Redesigning a two-helix face against the ferric uptake regulation protein, one mutant at a time

Some protein surfaces are greasy, some are charged, and the awkward ones are both at once. The site here belongs to the ferric uptake regulation protein, a bacterial regulator that controls genes in response to iron. Its middle is a hydrophobic patch of tyrosines, leucine and prolines (Y47, L50, P62, P63, Y66). Around that patch sit arginines (R54, R67, R80, R83) and acids (D70, E82). A binder has to bury side chains against the patch without stranding a charge or crowding a neighbor.

Everything below, structures and outcomes alike, is a computer's prediction; nothing was measured in a lab.

The target chain, which may be one domain of the full protein: MAMGAQPQPSALQRAEAICARRGVQLTDLRRQVLGLILEAQAPIGAYDLLDRLRTMRRGAAPPTVYRALDFLLAQGLIHRVERLAAFVSCFGDEEHEHHAQFLICGSCGQVTEIEDHAVEAALAQAAGRTGFTIRGATIEAEGVCAACADPHPS

The starting binder, a small protein that meets the site with its second and third helices and the loop between them: SSPEFQERVAKFRRRREAVLALLRGEGTAAAMLREMNRIMEFFSSFDYEDDDDDDDDDDDDDDDEEEEEERRMDDELHDLMGRLQDTYLRKVRR

Structure prediction before any mutation:
């Protein structure tokens, strides 16, 4: 007997649903830029995005990429990793909460995104003790990933 | 040349000079990040009429000089953005 896996919409399908609910258009260009960010599986800067977009759209210009990035940021479909001046796609099931948590390896540059509700709650609780209202938060922590901490794991 | 093009040339020159100054001297990481944000705004705020995801591209033989110069300016500033980002990343990883 096989346990049926529940079908999961792809990240692009979820992005289309979000845009449709909001009455905004995920144009082919915007979809292509989001797809490149998803495909990268690592933070990717606008410079590299343009190079990749040009393999799909001859003559794409830098403003094309940056305007698409602004749209995707405004919709919460990507996040900017400030410390790396690069972008990642992260939008889970919670479309209206915007909290991003990144662990950045200072040795190899790997970025891991975590979604830890205890971290979110701790920040909200601390902010509440000061009367501060959080409207969004990005947490970036620099450290050493497991691979760099032990280059020859057993 | 149109007034919109002249304004864009002036903005490009200001962004280019700011980036080059940061690359020559050691600006702070905060200054580099601010300049990267200004470059993003430069690219994003231009007139949206040519949003361009039609690839009709007949640019092959009748481009006017303004459009060709604009492409060169955009490509140059984009390359400088990449260099600024690399310099920024080296600075913040210390």
């Amino acid at each position: 007997m096989a346990m049926g896996a529940q079908p999961q919409p792809s990240a692009l399908q979820r992005a289309e649903a979000i845009c449709a609910r909001r009455g905004v258009q995920l144009t082919d260009l915007r979809r292509q830029v989001l797809g490149l960010i998803l495909e990268a599986q690592a933070p990717i800067g606008a410079y590299d995005l343009l190079d990749r977009l040009r393999t799909m759209r001859r003559g794409a210009a830098p403003p094309t990429v940056y305007r698409a990035l602004d749209f995707l940021l405004a919709q919460g479909l990507i996040h900017r990793v400030e410390r790396l001046a690069a972008f990642v796609s992260c939008f889970g099931d919670e479309e209206h909460e915007h909290h991003a948590q990144f662990l950045i390896c200072g040795s190899c540059g790997q970025v891991t995104e975590i979604e830890d509700h205890a971290v979110e709650a701790a920040l909200a609780q601390a902010a509440g003790r000061t009367g501060f209202t959080i409207r969004g938060a990005t947490i970036e922590a620099e450290g050493v990933c497991a691979a760099c901490a032990d280059p020859h794991p057993s | 040349s149109s007034p919109e093009f002249q304004e864009r040339v002036a903005k490009f020159r200001r962004r280019r000079e700011a980036v080059l100054a940061l690359l020559r001297g050691e600006g702070t990481a905060a200054a580099m990040l601010r300049e990267m944000n200004r470059i993003m705004e430069f690219f994003s705020s231009f007139d949206y009429e040519d949003d361009d995801d039609d690839d009709d591209d007949d640019d092959d033989d009748d481009d006017d000089e303004e459009e060709e110069e604009e492409r060169r300016m955009d490509d140059e500033l984009h390359d400088l953005m990449g260099r600024l980002q690399d310099t920024y990343l080296r600075k913040v990883r210390r």

Each mutant is built on the template, meaning the best design so far, and compared with it.

The first mutant is H78L, in helix 3. Here's my read on H78L: probably a large loss in affinity. In the template, H78 sits against the target's Y47, L50 and P62, and the leucine touches the same three. What changes is the chemistry: a polar aromatic ring gives way to a purely greasy chain, and that loss of polarity may be what hurts. Binder residues Y48 and Y88 also each lose a contact, with the target's R67 and A85. The template stays as it was.

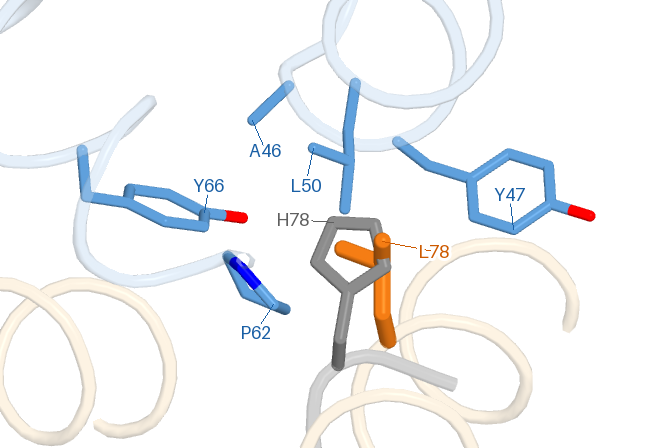
H78L up close, with the old histidine in gray, the new leucine in orange and the target's A46, Y47, L50, P62 and Y66 in blue. Each close-up shows one of several predicted models, with close polar atoms joined by dashes; the text counts only contacts that most of the models share.

Next is D52E, in the loop. Against the target, the D52E variant is predicted to perform on par with the template. D52 only grazes the target's R57 and R67, and the glutamate makes no lasting contact at all. The acid keeps its charge and gains a little length, in a spot where little seems to depend on it. Nearby, the binder's F46 picks up a contact with the target's P63. The template is unchanged.

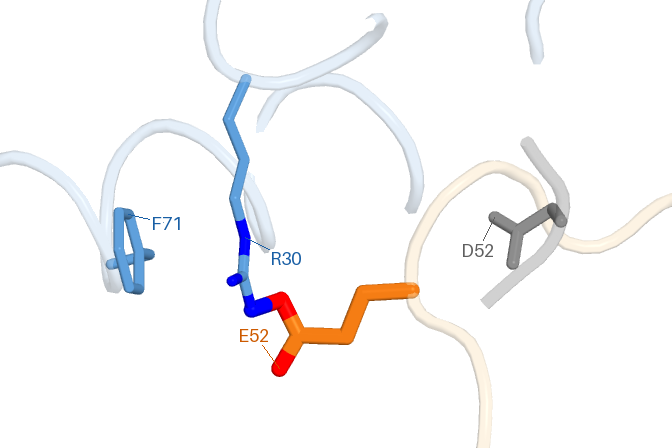
D52E with the old binder laid onto the new pose, and the target's R30 and F71 shown.

H78I returns to the histidine in helix 3. For the binder carrying H78I, association with the target is predicted to be disfavored relative to the template. The isoleucine keeps the contacts with the target's Y47, L50 and P62 and even adds Y66, so the contact list doesn't explain the loss. As with leucine, the replacement removes a polar ring, which is a plausible cost. H78 stays in the template.

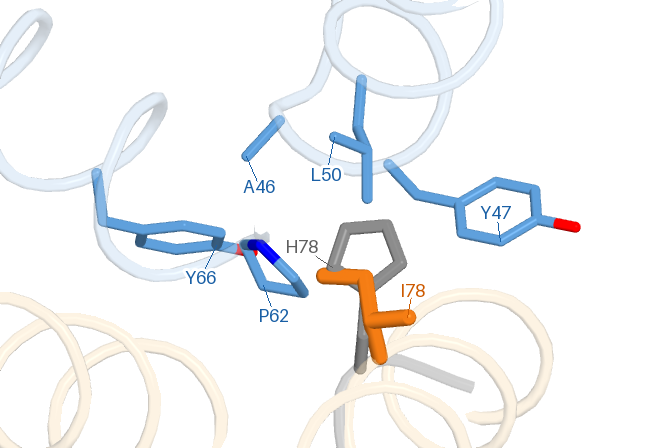
H78I up close, with the target's A46, Y47, L50, P62 and Y66.

D54Y/D75S changes one loop residue and one in helix 3. The model classes this mutant as affinity-neutral. D54 merely brushes the target's R57, and the tyrosine finds nothing steady. D75 is the more interesting half: it forms a salt bridge with the target's R54, and serine, with no charge, can't. The binder's F46 gains a backbone hydrogen bond to the target's R67, which may or may not compensate. Because the two replacements came together, neither can be judged alone. The template holds.

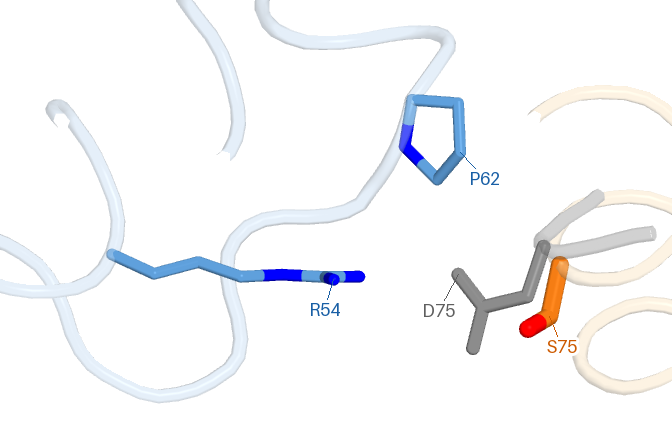
D75S up close, with the target's R54 and P62.

V92H sits near the end of helix 3. With V92H, the binder likely ranks alongside the template. V92 reaches the target's R83 through a backbone hydrogen bond, and that contact disappears in the mutant, while the binder's S44 gains one with the target's D70. The predicted tie suggests that this edge of the interface carries little weight. The valine is kept.

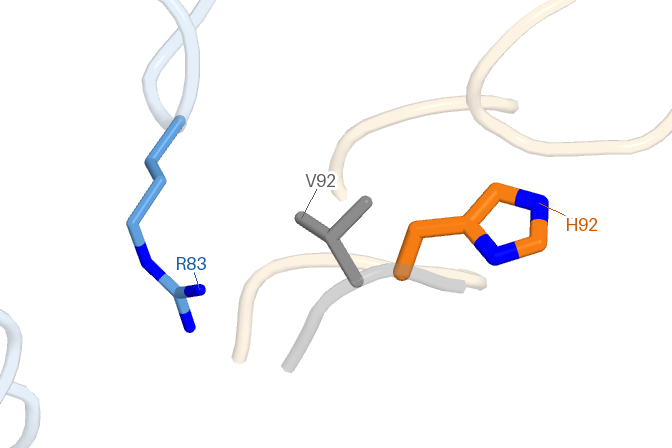
V92H up close, with the target's R83.

S44R is in helix 2. Here's my read on S44R: probably a loss in affinity. S44 makes a hydrogen bond to the target's D70, and the arginine replaces it with a salt bridge to the same residue. On paper that looks like an upgrade, so the contacts don't account for the result. One possibility is that a long, charged side chain costs more to place here than a small serine. The template keeps S44.

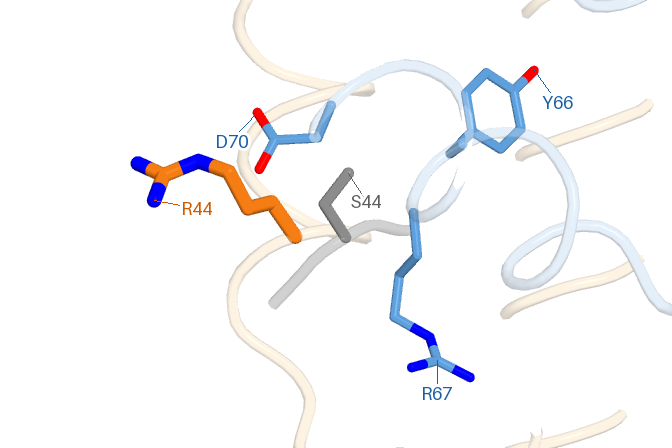
S44R up close, with the target's Y66, R67 and D70.

M36L/F43K makes two replacements in helix 2. Against the target, the M36L/F43K variant is predicted to perform worse than the template. L36 still touches the target's A85, as M36 did. F43 lies on the target's P62, P63 and Y66, and K43 gives all of that up for a glancing contact with D70. The whole pose shifts, and the binder's H78 and L89 lose contacts too. Putting a charge where an aromatic ring covered a greasy surface is a likely cause, though the pair was never separated. The template is unchanged.

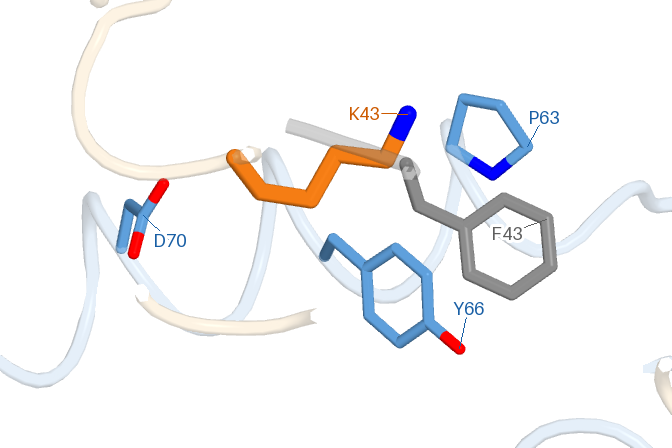
F43K with the old binder laid onto the new pose, and the target's P63, Y66 and D70 shown.

D51Q is another loop mutant. For the binder carrying D51Q, association with the target is predicted to be on par with the template. D51 sits at the fringe, lightly touching the target's L29 and R67, and the glutamine has no steady partner. Losing one negative charge appears to matter little here. The aspartate stays.

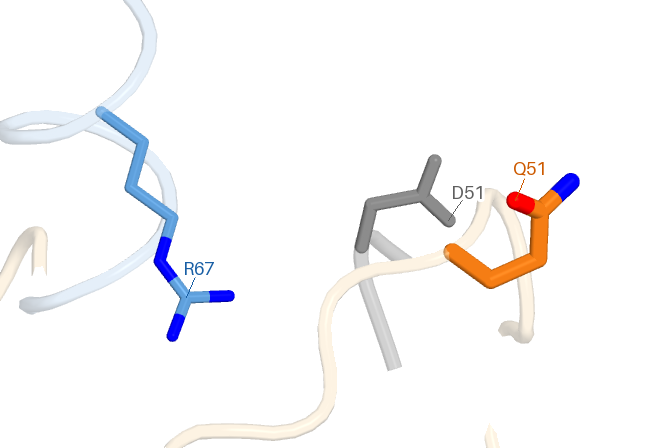
D51Q up close, with the target's R67.

N37R is in helix 2, facing the target's R80 and E82. The model classes this mutant as affinity-enhancing. N37 makes a hydrogen bond to R80. The arginine lies against R80 instead, an uncomfortable pairing of like charges, but it also forms a salt bridge with E82. That attraction plausibly outweighs the repulsion. The binder's L33 gains a contact with the target's A85 as well. N37R is carried forward, so the template now has R37.

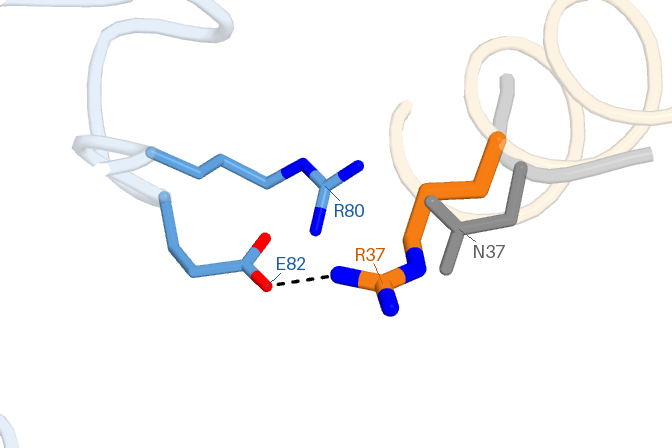
N37R up close, with the target's R80 and E82.

H78W/Y88H changes two aromatic positions in helix 3. With H78W/Y88H, the binder likely ranks far below the template. W78 keeps the target's Y47, L50 and P62 and adds Y66. H88 keeps a hydrogen bond to the backbone of R83 but loses Y88's contacts with the side of R83 and with A85, and the binder's D74 loses P62. Tryptophan is much bulkier than histidine, so crowding is a reasonable suspicion, but the two replacements can't be told apart. The template keeps H78 and Y88.

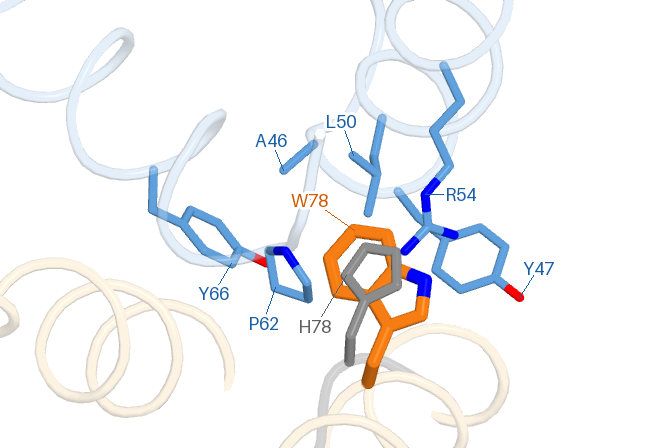
H78W up close, with the target's A46, Y47, L50, R54, P62 and Y66.

V92L tries a larger greasy residue at the end of helix 3. Here's my read on V92L: probably no real difference. V92 only skims the target's R83, and the leucine rests on it more fully. Meanwhile the binder's Y88 loses its contact with A85, so a small gain may be paid for next door. The template keeps V92.

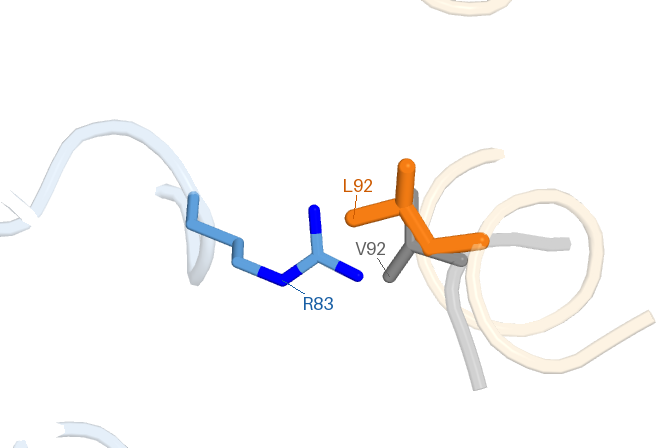
V92L up close, with the target's R83.

L33S/R37Q makes two replacements in helix 2. Against the target, the L33S/R37Q variant is predicted to perform on par with the template. L33 gives up its contact with the target's A85, and S33 hydrogen-bonds to E82 instead. Q37 loses the salt bridge that R37 made with E82 and finds no steady partner. The new serine contact may cover part of that loss, but the pair doesn't show what either change does alone. Both original residues stay.

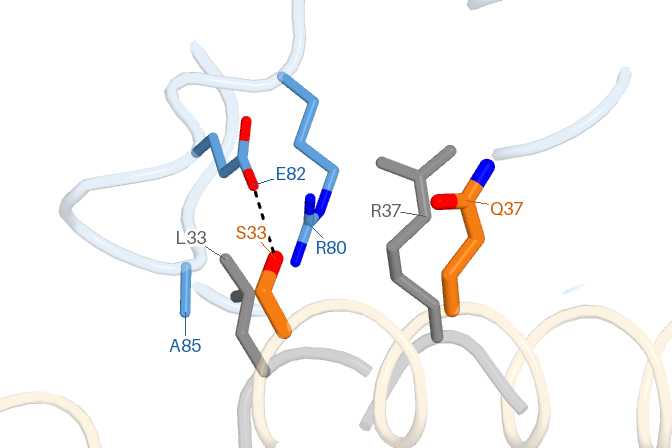
L33S and R37Q up close, with the target's R80, E82 and A85.

S44Y/H78F puts a larger ring at each of two positions, one per helix. For the binder carrying S44Y/H78F, association with the target is predicted to be strongly disfavored relative to the template. Y44 touches the target's Y66 and D70 but loses the serine's hydrogen bond to D70. F78 keeps all of H78's contacts and adds A46 and Y66. More contact doesn't mean a better score here; lost polarity and added bulk are both candidates, and the pair leaves them tangled. The template is unchanged.

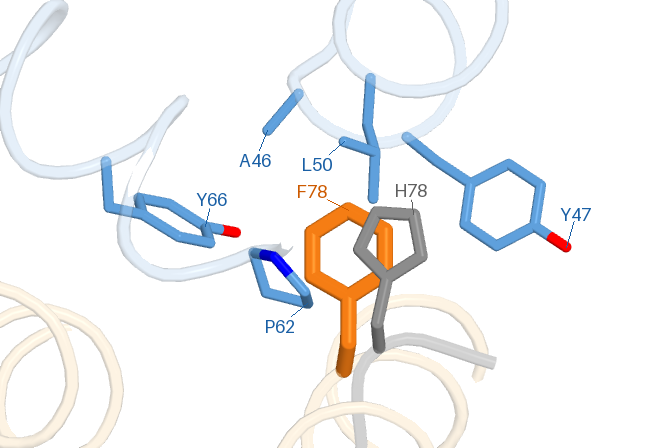
H78F up close, with the target's A46, Y47, L50, P62 and Y66.

M40E/V92L pairs a helix 2 replacement with the leucine seen earlier in helix 3. The model classes this mutant as affinity-enhancing. M40 lies on the target's Y66, L69 and F87. E40 keeps Y66, gives up the other two and gains a salt bridge with R80. L92 rests on R83, as before. Since V92L alone made no real difference on this same template, the gain probably comes from M40E, plausibly through the new charge pairing. Both replacements are carried forward.

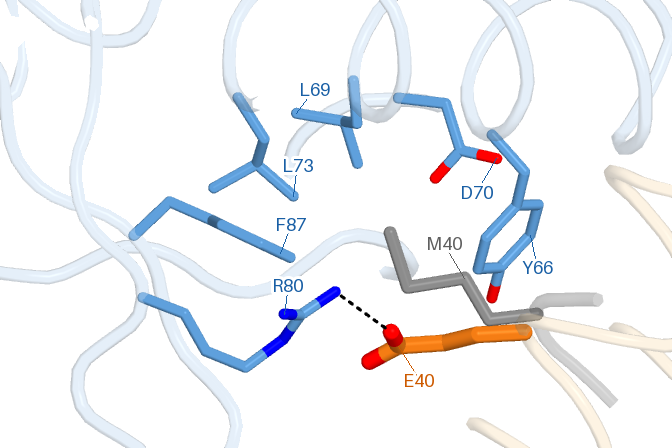
M40E up close, with the target's Y66, L69, D70, L73, R80 and F87.

R37Q/E40L removes both charges from this part of helix 2. With R37Q/E40L, the binder likely ranks far below the template. Q37 loses the salt bridge with the target's E82, and E40's salt bridge with R80 goes too. L40 still touches Y66 and regains F87, but that greasy contact evidently doesn't make up the difference. The loss of two charge pairs is the natural suspect, though how much each contributes is unresolved. R37 and E40 stay.

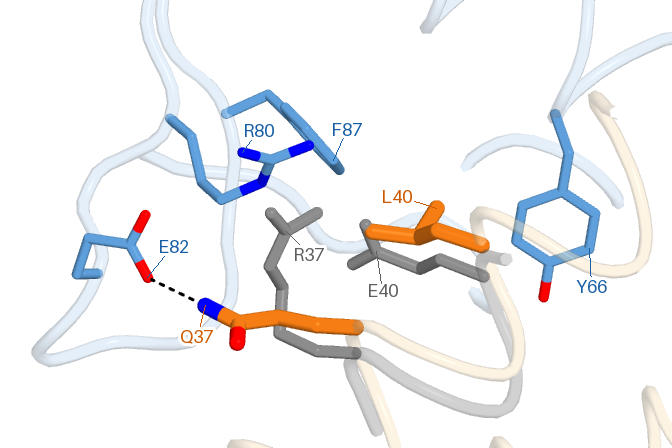
R37Q and E40L up close, with the target's Y66, R80, E82 and F87.

The best design is therefore the start plus N37R, M40E and V92L, and it is predicted to bind better than the start: SSPEFQERVAKFRRRREAVLALLRGEGTAAAMLREMRRIEEFFSSFDYEDDDDDDDDDDDDDDDEEEEEERRMDDELHDLMGRLQDTYLRKLRR

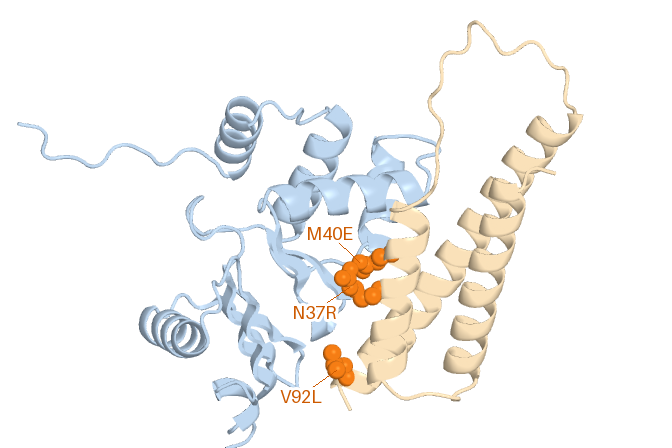
The whole complex, with the target in pale blue, the binder in pale orange and the side chains that differ from the start as orange spheres.

So what does this target want from a binder? The predictions favor matched charges on helix 2: a positive residue at 37 to meet the target's E82, and a negative one at 40 to meet R80. Position 37 carries some doubt, since glutamine was tolerated there when L33S came with it. At 78, keep histidine. Leucine and isoleucine both scored worse alone, and tryptophan and phenylalanine did so in pairs, even though all four kept its contacts. A modest ring with some polarity fits that pattern. At 44, a small polar serine beside D70 looks safest: arginine scored worse, and tyrosine did too, alongside H78F. An aromatic residue at 43 suits the prolines and Y66, and lysine there is best avoided, although it was tested only with M36L. Y88 also looks worth keeping, with the same caution about its partner H78W. Loop positions 51 and 52, and position 92 at the helix end, tolerate change and are unlikely to repay much effort. The broader lesson is to avoid counting contacts: on this surface, a side chain's charge, polarity and size seem to matter more than how many neighbors it touches.